Side-chain substitutions in a minibinder against a Colwellia STAS domain

The target was a STAS domain protein from Colwellia, and the binder was a helical minibinder of 82 residues.

Target sequence: MSKANIVLNHGTLTVSGQLSRHSVAHIKNSEYVNWFAHGAINVDLSDVSKVDTAGLAWLFYLLEQAAHHSCQLSFSNIPEKLTKLITLSGVDGLLPITCD

Starting design: MTEKEVRKILLRMLRNMIKLFKILYKKGKKKGDKEFAKRQKRKIKETKIFHKEFKKDPKITPLEAILKIAIIEGNTDEILND

Folding the sequences together gives this model.
Amino acid sequence: MSKANIVLNHGTLTVSGQLSRHSVAHIKNSEYVNWFAHGAINVDLSDVSKVDTAGLAWLFYLLEQAAHHSCQLSFSNIPEKLTKLITLSGVDGLLPITCD
Amino acid sequence: MTEKEVRKILLRMLRNMIKLFKILYKKGKKKGDKEFAKRQKRKIKETKIFHKEFKKDPKITPLEAILKIAIIEGNTDEILND
Repeated sequence: MSKANIVLNHGTLTVSGQLSRHSVAHIKNSEYVNWFAHGAINVDLSDVSKVDTAGLAWLFYLLEQAAHHSCQLSFSNIPEKLTKLITLSGVDGLLPITCD
Repeated sequence: MTEKEVRKILLRMLRNMIKLFKILYKKGKKKGDKEFAKRQKRKIKETKIFHKEFKKDPKITPLEAILKIAIIEGNTDEILND
């Protein structure tokens, strides 16, 4: 499955499937506005099955978009493969991660 | 996180991509996998070129850079053209 499914429910943005170029290229600006109309959003990554460098870069793009809309963004349930990619990419400590 | 901060992060990611591709290139050569090594060498070249371009041109947006990273990583213009 080459597409990420992204669902907002009660302040949690759940990302599932493949977090990659094809998934993120289909996301419209109106969706970012809708997601970040709240003051705080937690991004739950527990169901992400596959991630690449472009997908990781997109998480930082989410932080930029959230800040533009005055939304606090945090990330939870980081898959081990994404943790390894963060280290290989030299961006440790730059994603706001929550352990809830 | 501001656009300026995201640009710095993406530039750092590009530099680390070059390091990773160099490691993979050496591994491919050691194993005699010429096609794999050739692909890594091309990725090194493309990443170095784009890193210089992105660093110098503020008109290249973070989203455009992310798409370019995906092209280099996935490695074919065929995917983008159809």

The site was mostly helical. It included a largely nonpolar surface formed by target A54, L56, A57, F60 and Y61, with the acidic D52 and E64 toward either end. Target R21 and V24 also contributed, as did a helix and loop running from K81 to L94. The starting binder met this site mainly through helices 1 and 3.

All structures and binding outcomes described here were computed by a predictive model, and none was measured. Each trial made one substitution in the binder and compared it with the working design, meaning the best-ranked sequence up to that point.

1. The substitution was N16T, and the predicted outcome was a loss of affinity. In helix 1, binder N16 had rested against target S89 and hydrogen-bonded to its backbone. Threonine kept the packing but not the bond, and binder M13 lost contact with target S89 and V91. The shorter, branched side chain probably could not reach the backbone as the amide had.

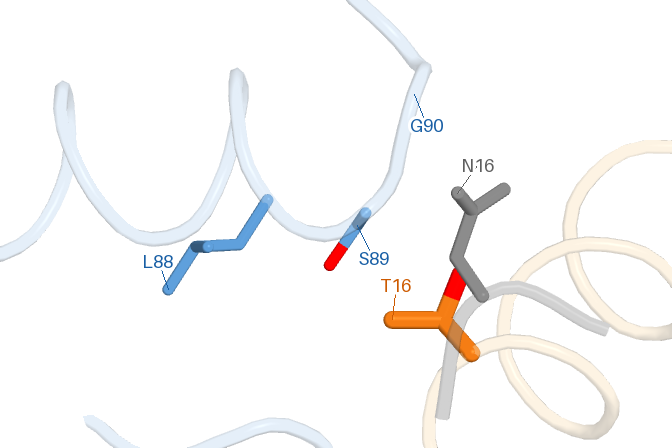
N16T near target L88, S89 and G90, with the old side chain in gray, the new one in orange and target residues in blue. Throughout, dashed lines are the polar contacts of just the one model drawn; the description keeps to bonds found in a majority of the models.

2. Here E3H was examined, and predicted binding was essentially unaffected by it. Binder E3, in helix 1, had lain against target E64, bringing like charges together. Histidine replaced that arrangement with a hydrogen bond to E64. The exchange looked chemically favorable, but polar interactions often yield little when water competes for them, which may have applied here. E3 was retained.

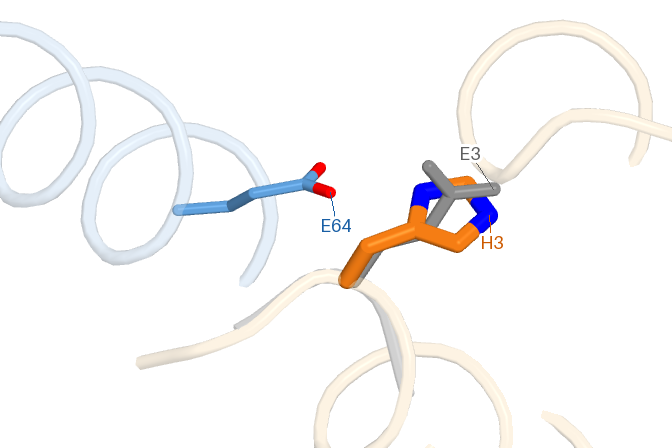
E3H shown with target E64.

3. For this binder, L10A was predicted to hinder binding severely. Binder L10, in helix 1, had packed against target A57, whereas alanine made no lasting contact with the target. New contacts elsewhere, including binder L80 against target L85, did not compensate. Because A57 offered only a methyl group, the binder probably had to supply the bulk that filled the space between the helices.

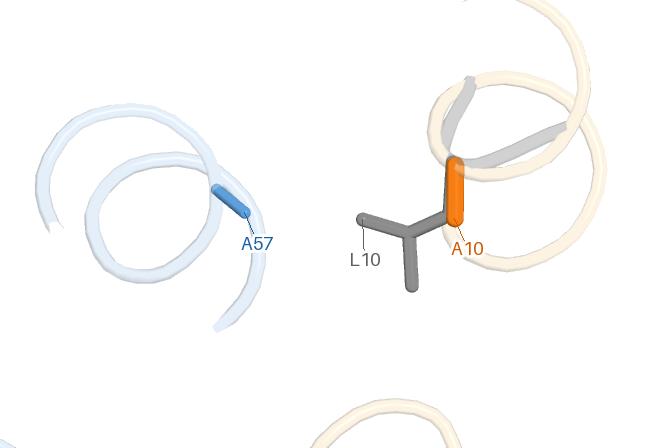
L10A shown with target A57.

4. What M1Y did, basically, was reduce modelled binding. At the binder's N terminus, M1 had lain against target F60 and L63. Tyrosine kept both partners, reached target L94 and hydrogen-bonded to its backbone. The contacts did not explain the decline, a reminder that a busier interface need not rank higher.

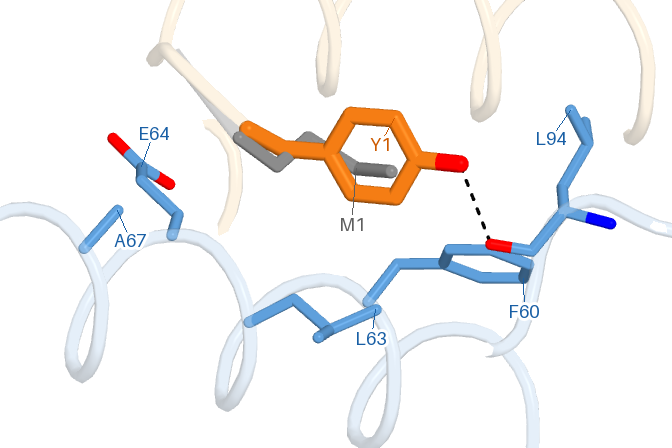
M1Y among target F60, L63, E64, A67 and L94.

5. For A70L, the predicted outcome was a large loss of affinity. Alanine and leucine at this helix 3 position both touched target R21, but with leucine present, binder I66 lost its contact with target A54. A likely reading was that the larger side chain lacked room and disturbed the seating of helix 3.

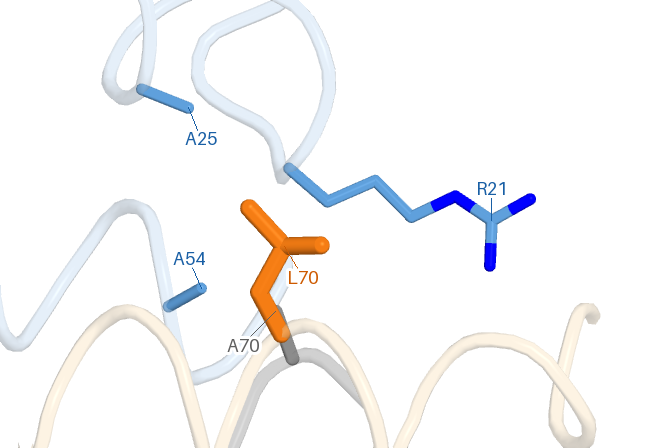
A70L near target R21, A25 and A54.

6. This trial examined L67F, which left computed binding about the same. Binder L67, in helix 3, had only grazed target R21 and A25, and phenylalanine settled more fully against A25. The position appeared to lie at the rim of the interface, where a ring could be accommodated without adding much. The working design kept leucine.

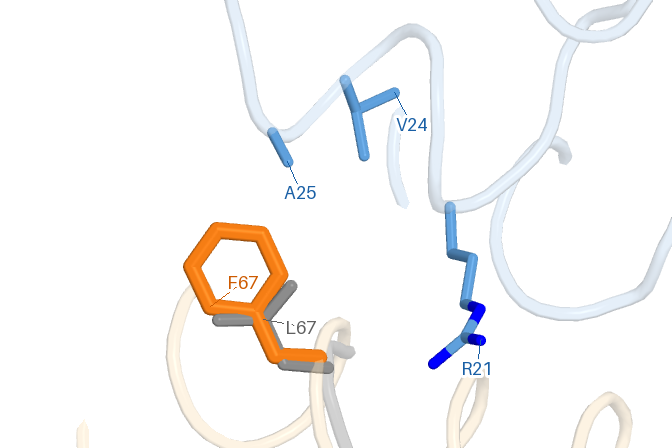
L67F near target R21, V24 and A25.

7. In this binder, L10R greatly hindered predicted binding. Leucine had covered target A57, but with arginine the binder could not be placed reliably, so no new contacts could be assigned. Burying a charge against a nonpolar surface means stripping away its water without offering a partner, and that cost was a plausible cause.

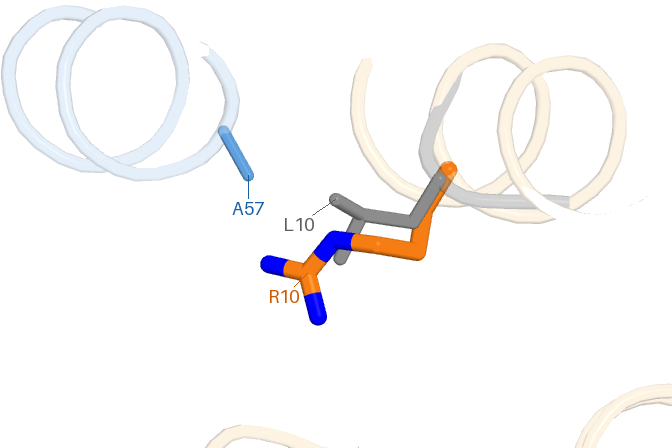
L10R near target A57, with the variant laid onto the earlier design's pose.

8. The basic effect of E73A was to reduce predicted binding. Binder E73, in helix 3, had packed against target D52 and T53, hydrogen-bonding to the T53 side chain and to the backbone of T53 and A54. Alanine merely brushed T53, and new bonds from binder T76 to target V51 and from binder L80 to target K84 did not make up the difference. A carboxylate suits the free backbone NH groups at the start of a helix, and that benefit apparently outweighed repulsion from target D52.

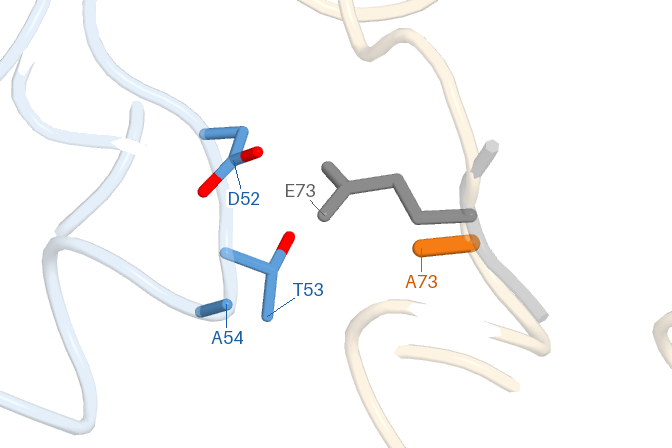
E73A beside target D52, T53 and A54.

9. With K38R, the predicted outcome was no real change in affinity. Position 38 lay in binder helix 2, and neither lysine nor arginine held a steady contact with the target. Binder I66 and L67 gained contact with target V24, but without evident benefit, and the substitution was not carried forward.

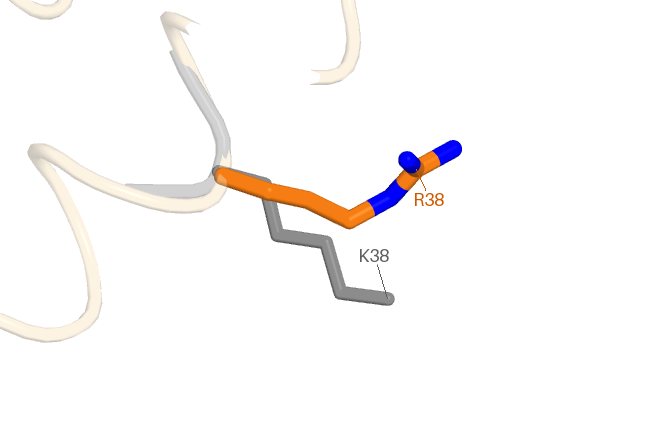
K38R, with no target residue close enough to be drawn.

10. When V6F was examined, modelled binding was largely unaffected. Binder V6, in helix 1, had packed against target E64, and phenylalanine extended this to target F60 and Y61. Meanwhile binder E3, L10 and M13 lost their packing on target E64, A57 and V91, respectively. The ring seemed to win its contacts at the expense of its neighbors, and the working design stayed as it was.

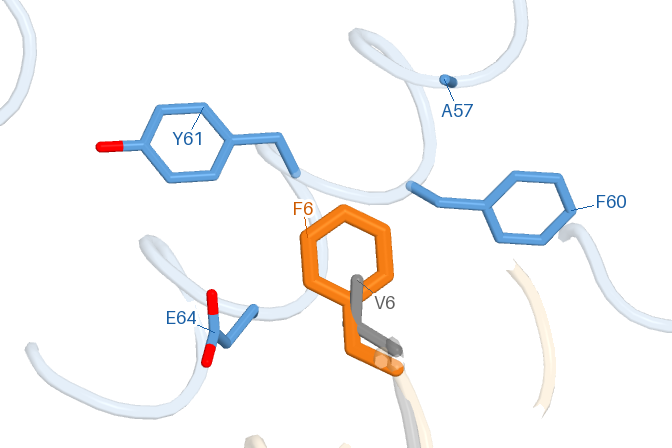
V6F among target A57, F60, Y61 and E64.

11. For this binder, V6R was computed to hinder binding sharply. Valine had rested on target E64, so a salt bridge from arginine might have seemed likely, yet no dependable model of the complex emerged. Position 6 also lay close to the rings of target F60 and Y61, and this setting probably called for a nonpolar side chain despite the nearby acid.

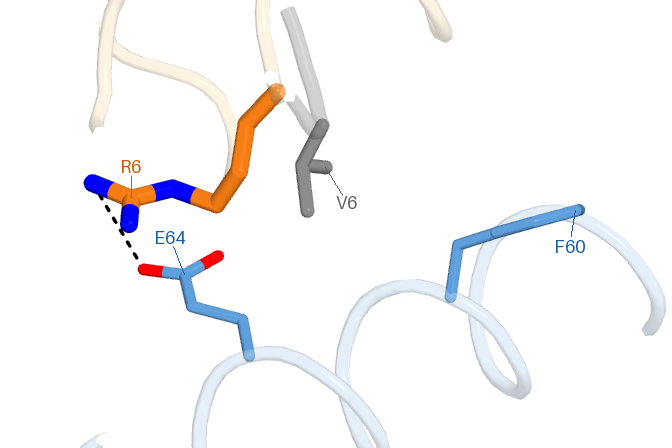
V6R near target F60 and E64.

12. What L10W did was reduce predicted binding by a wide margin. Tryptophan kept leucine's contact with target A57 and added target Y61, which binder P62 now touched as well. These contacts alone did not account for the loss. Taken with the alanine and arginine results, it suggested a nonpolar space of limited size that a rigid indole overfilled.

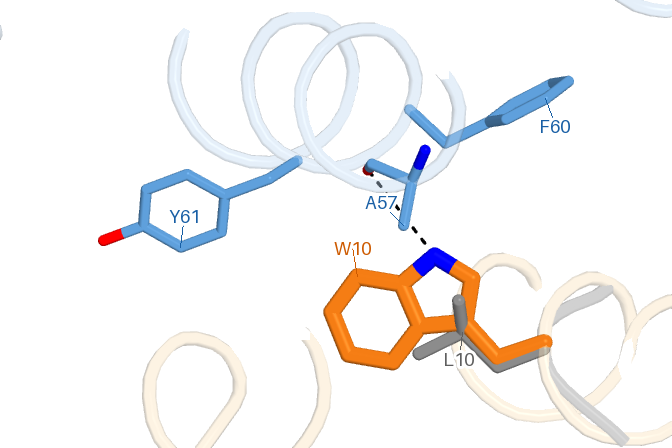
L10W near target A57, F60 and Y61.

13. Next came V6K, and the predicted outcome was a large loss of affinity. Where valine had sat against target E64, lysine left the binder's placement uncertain. Its agreement with arginine strengthened the inference that a positive charge was poorly suited to position 6.

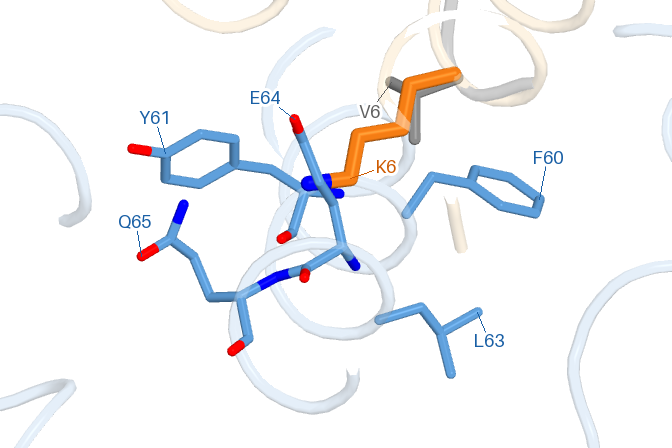
V6K near target F60, Y61, L63, E64 and Q65, with the variant laid onto the earlier design's pose.

14. Here E73N was examined, and computed binding was diminished by it. Asparagine removed the like charge beside target D52, but it only skimmed target T53 and A54 and made none of glutamate's hydrogen bonds to them. As with alanine, relieving the repulsion did not pay. Polarity alone seemed insufficient without glutamate's reach or charge.

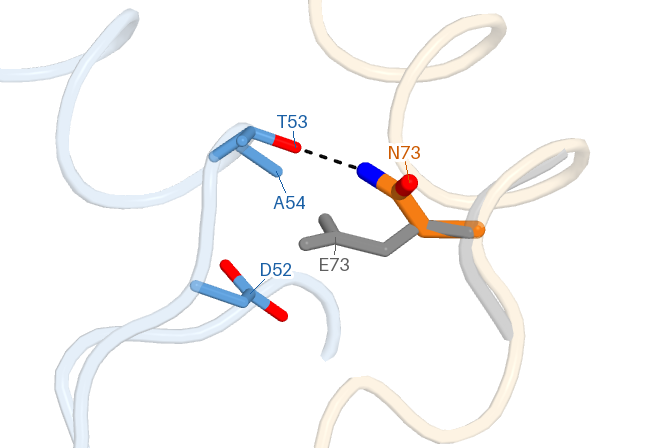
E73N beside target D52, T53 and A54.

15. For this binder, V6L helped predicted binding. Leucine kept valine's contact with target E64 and added target F60 and Y61. Binder E3 no longer packed on target E64, but binder M1 now did, and binder I66 and L67 reached target V24. Phenylalanine had found the same partners from position 6, but leucine did so while preserving the contacts of binder L10 and M13, which probably made the difference. V6L entered the working design.

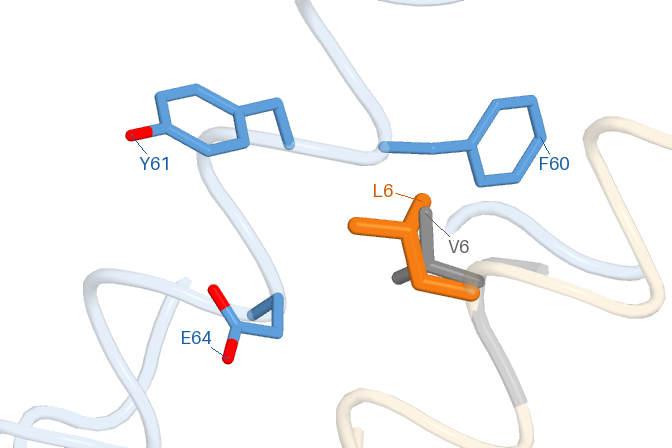
V6L among target F60, Y61 and E64.

16. What I9R did, in the design now carrying V6L, was greatly reduce modelled binding. Binder I9, in helix 1, had nestled against target F60 and L94, and the arginine variant gave no trustworthy bound arrangement. Both partners were hydrophobic, so the likely problem was again a charge placed where water would be excluded.

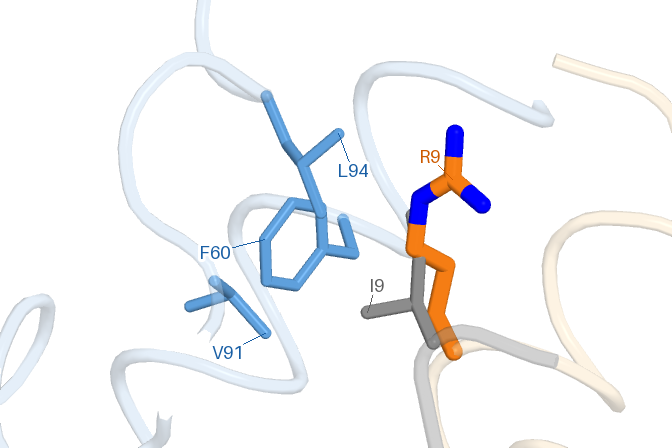
I9R near target F60, V91 and L94.

17. For L10M, the predicted outcome was roughly unchanged affinity. Methionine touched target A57 more lightly than leucine had, and binder I66 and L67 lost contact with target V24. It was the only replacement tolerated at position 10, consistent with a need for a nonpolar side chain of about leucine's volume. Leucine stayed in the working design.

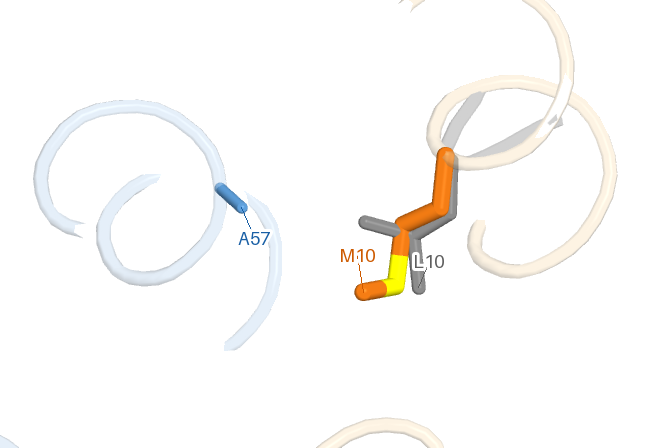
L10M shown with target A57.

18. This trial examined E73Y, and predicted binding was strongly diminished by it. Tyrosine lay against target T53 and L85 but gave up glutamate's hydrogen bonds to T53 and A54. Packing appeared elsewhere, including binder L67 on target R21 and binder A70 on target A54. In helix 1, however, binder L10 lost target A57, and binder M13 lost target F60 and V91. Besides removing the bonds, as alanine and asparagine had, the bulky ring may have shifted the binder on the site.

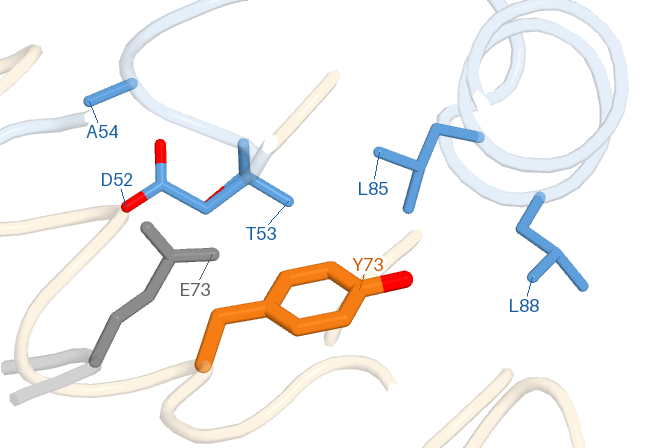
E73Y among target D52, T53, A54, L85 and L88.

19. For this binder, D82L was predicted to help binding. The C-terminal D82 had made no stable target contact, whereas L82 hydrogen-bonded through its backbone to target K84. Binder L80 also formed a backbone bond to K84 and packed against target L85, while binder L20 met target L88. In exchange, binder E73 lost its packing on target D52 and its bond to target A54. Since the new leucine's own contact used its backbone, the benefit was probably indirect, arising from a repositioned tail. D82L was kept.

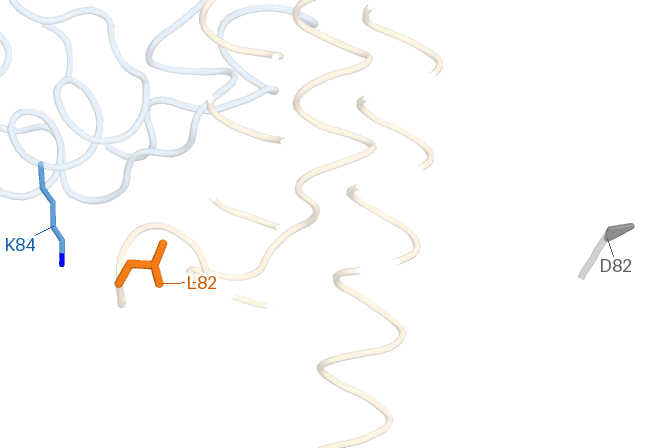
D82L near target K84, with the old binder laid onto the new pose.

The best design overall was V6L+D82L. It ranked far above the starting design in predicted binding, and its interface was modelled with confidence.

Final design: MTEKELRKILLRMLRNMIKLFKILYKKGKKKGDKEFAKRQKRKIKETKIFHKEFKKDPKITPLEAILKIAIIEGNTDEILNL

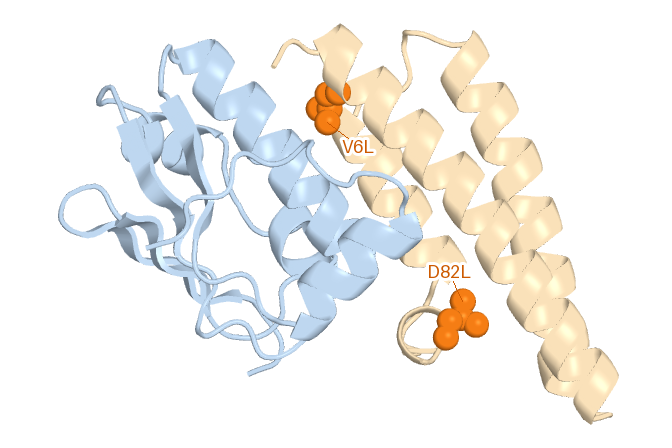
The whole final complex, with the target in pale blue, the binder in pale orange and the side chains of V6L+D82L as orange spheres.

The predictions favored a nonpolar face on binder helix 1, made of L6, I9, L10 and M13, over the target surface around A57, F60 and Y61. Leucine did best at position 6, and leucine or methionine suited position 10. Helix 3 added packing through binder L63, I66 and I69, although these, like M13, were never varied. At binder position 70, the small alanine was preferred to leucine.

Around that core, the predictions favored polar side chains able to reach the target backbone: binder N16 at target S89, and binder E73 at target T53 despite the neighboring acid. They also favored leucine over aspartate at position 82, with the binder's tail lying against target K84 and L85. The changes to avoid in the binder were positive charge at positions 6, 9 and 10, a very small or very large residue at 10, added bulk at 70, tyrosine at 1, and replacements at 16 or 73 that gave up their hydrogen bonds.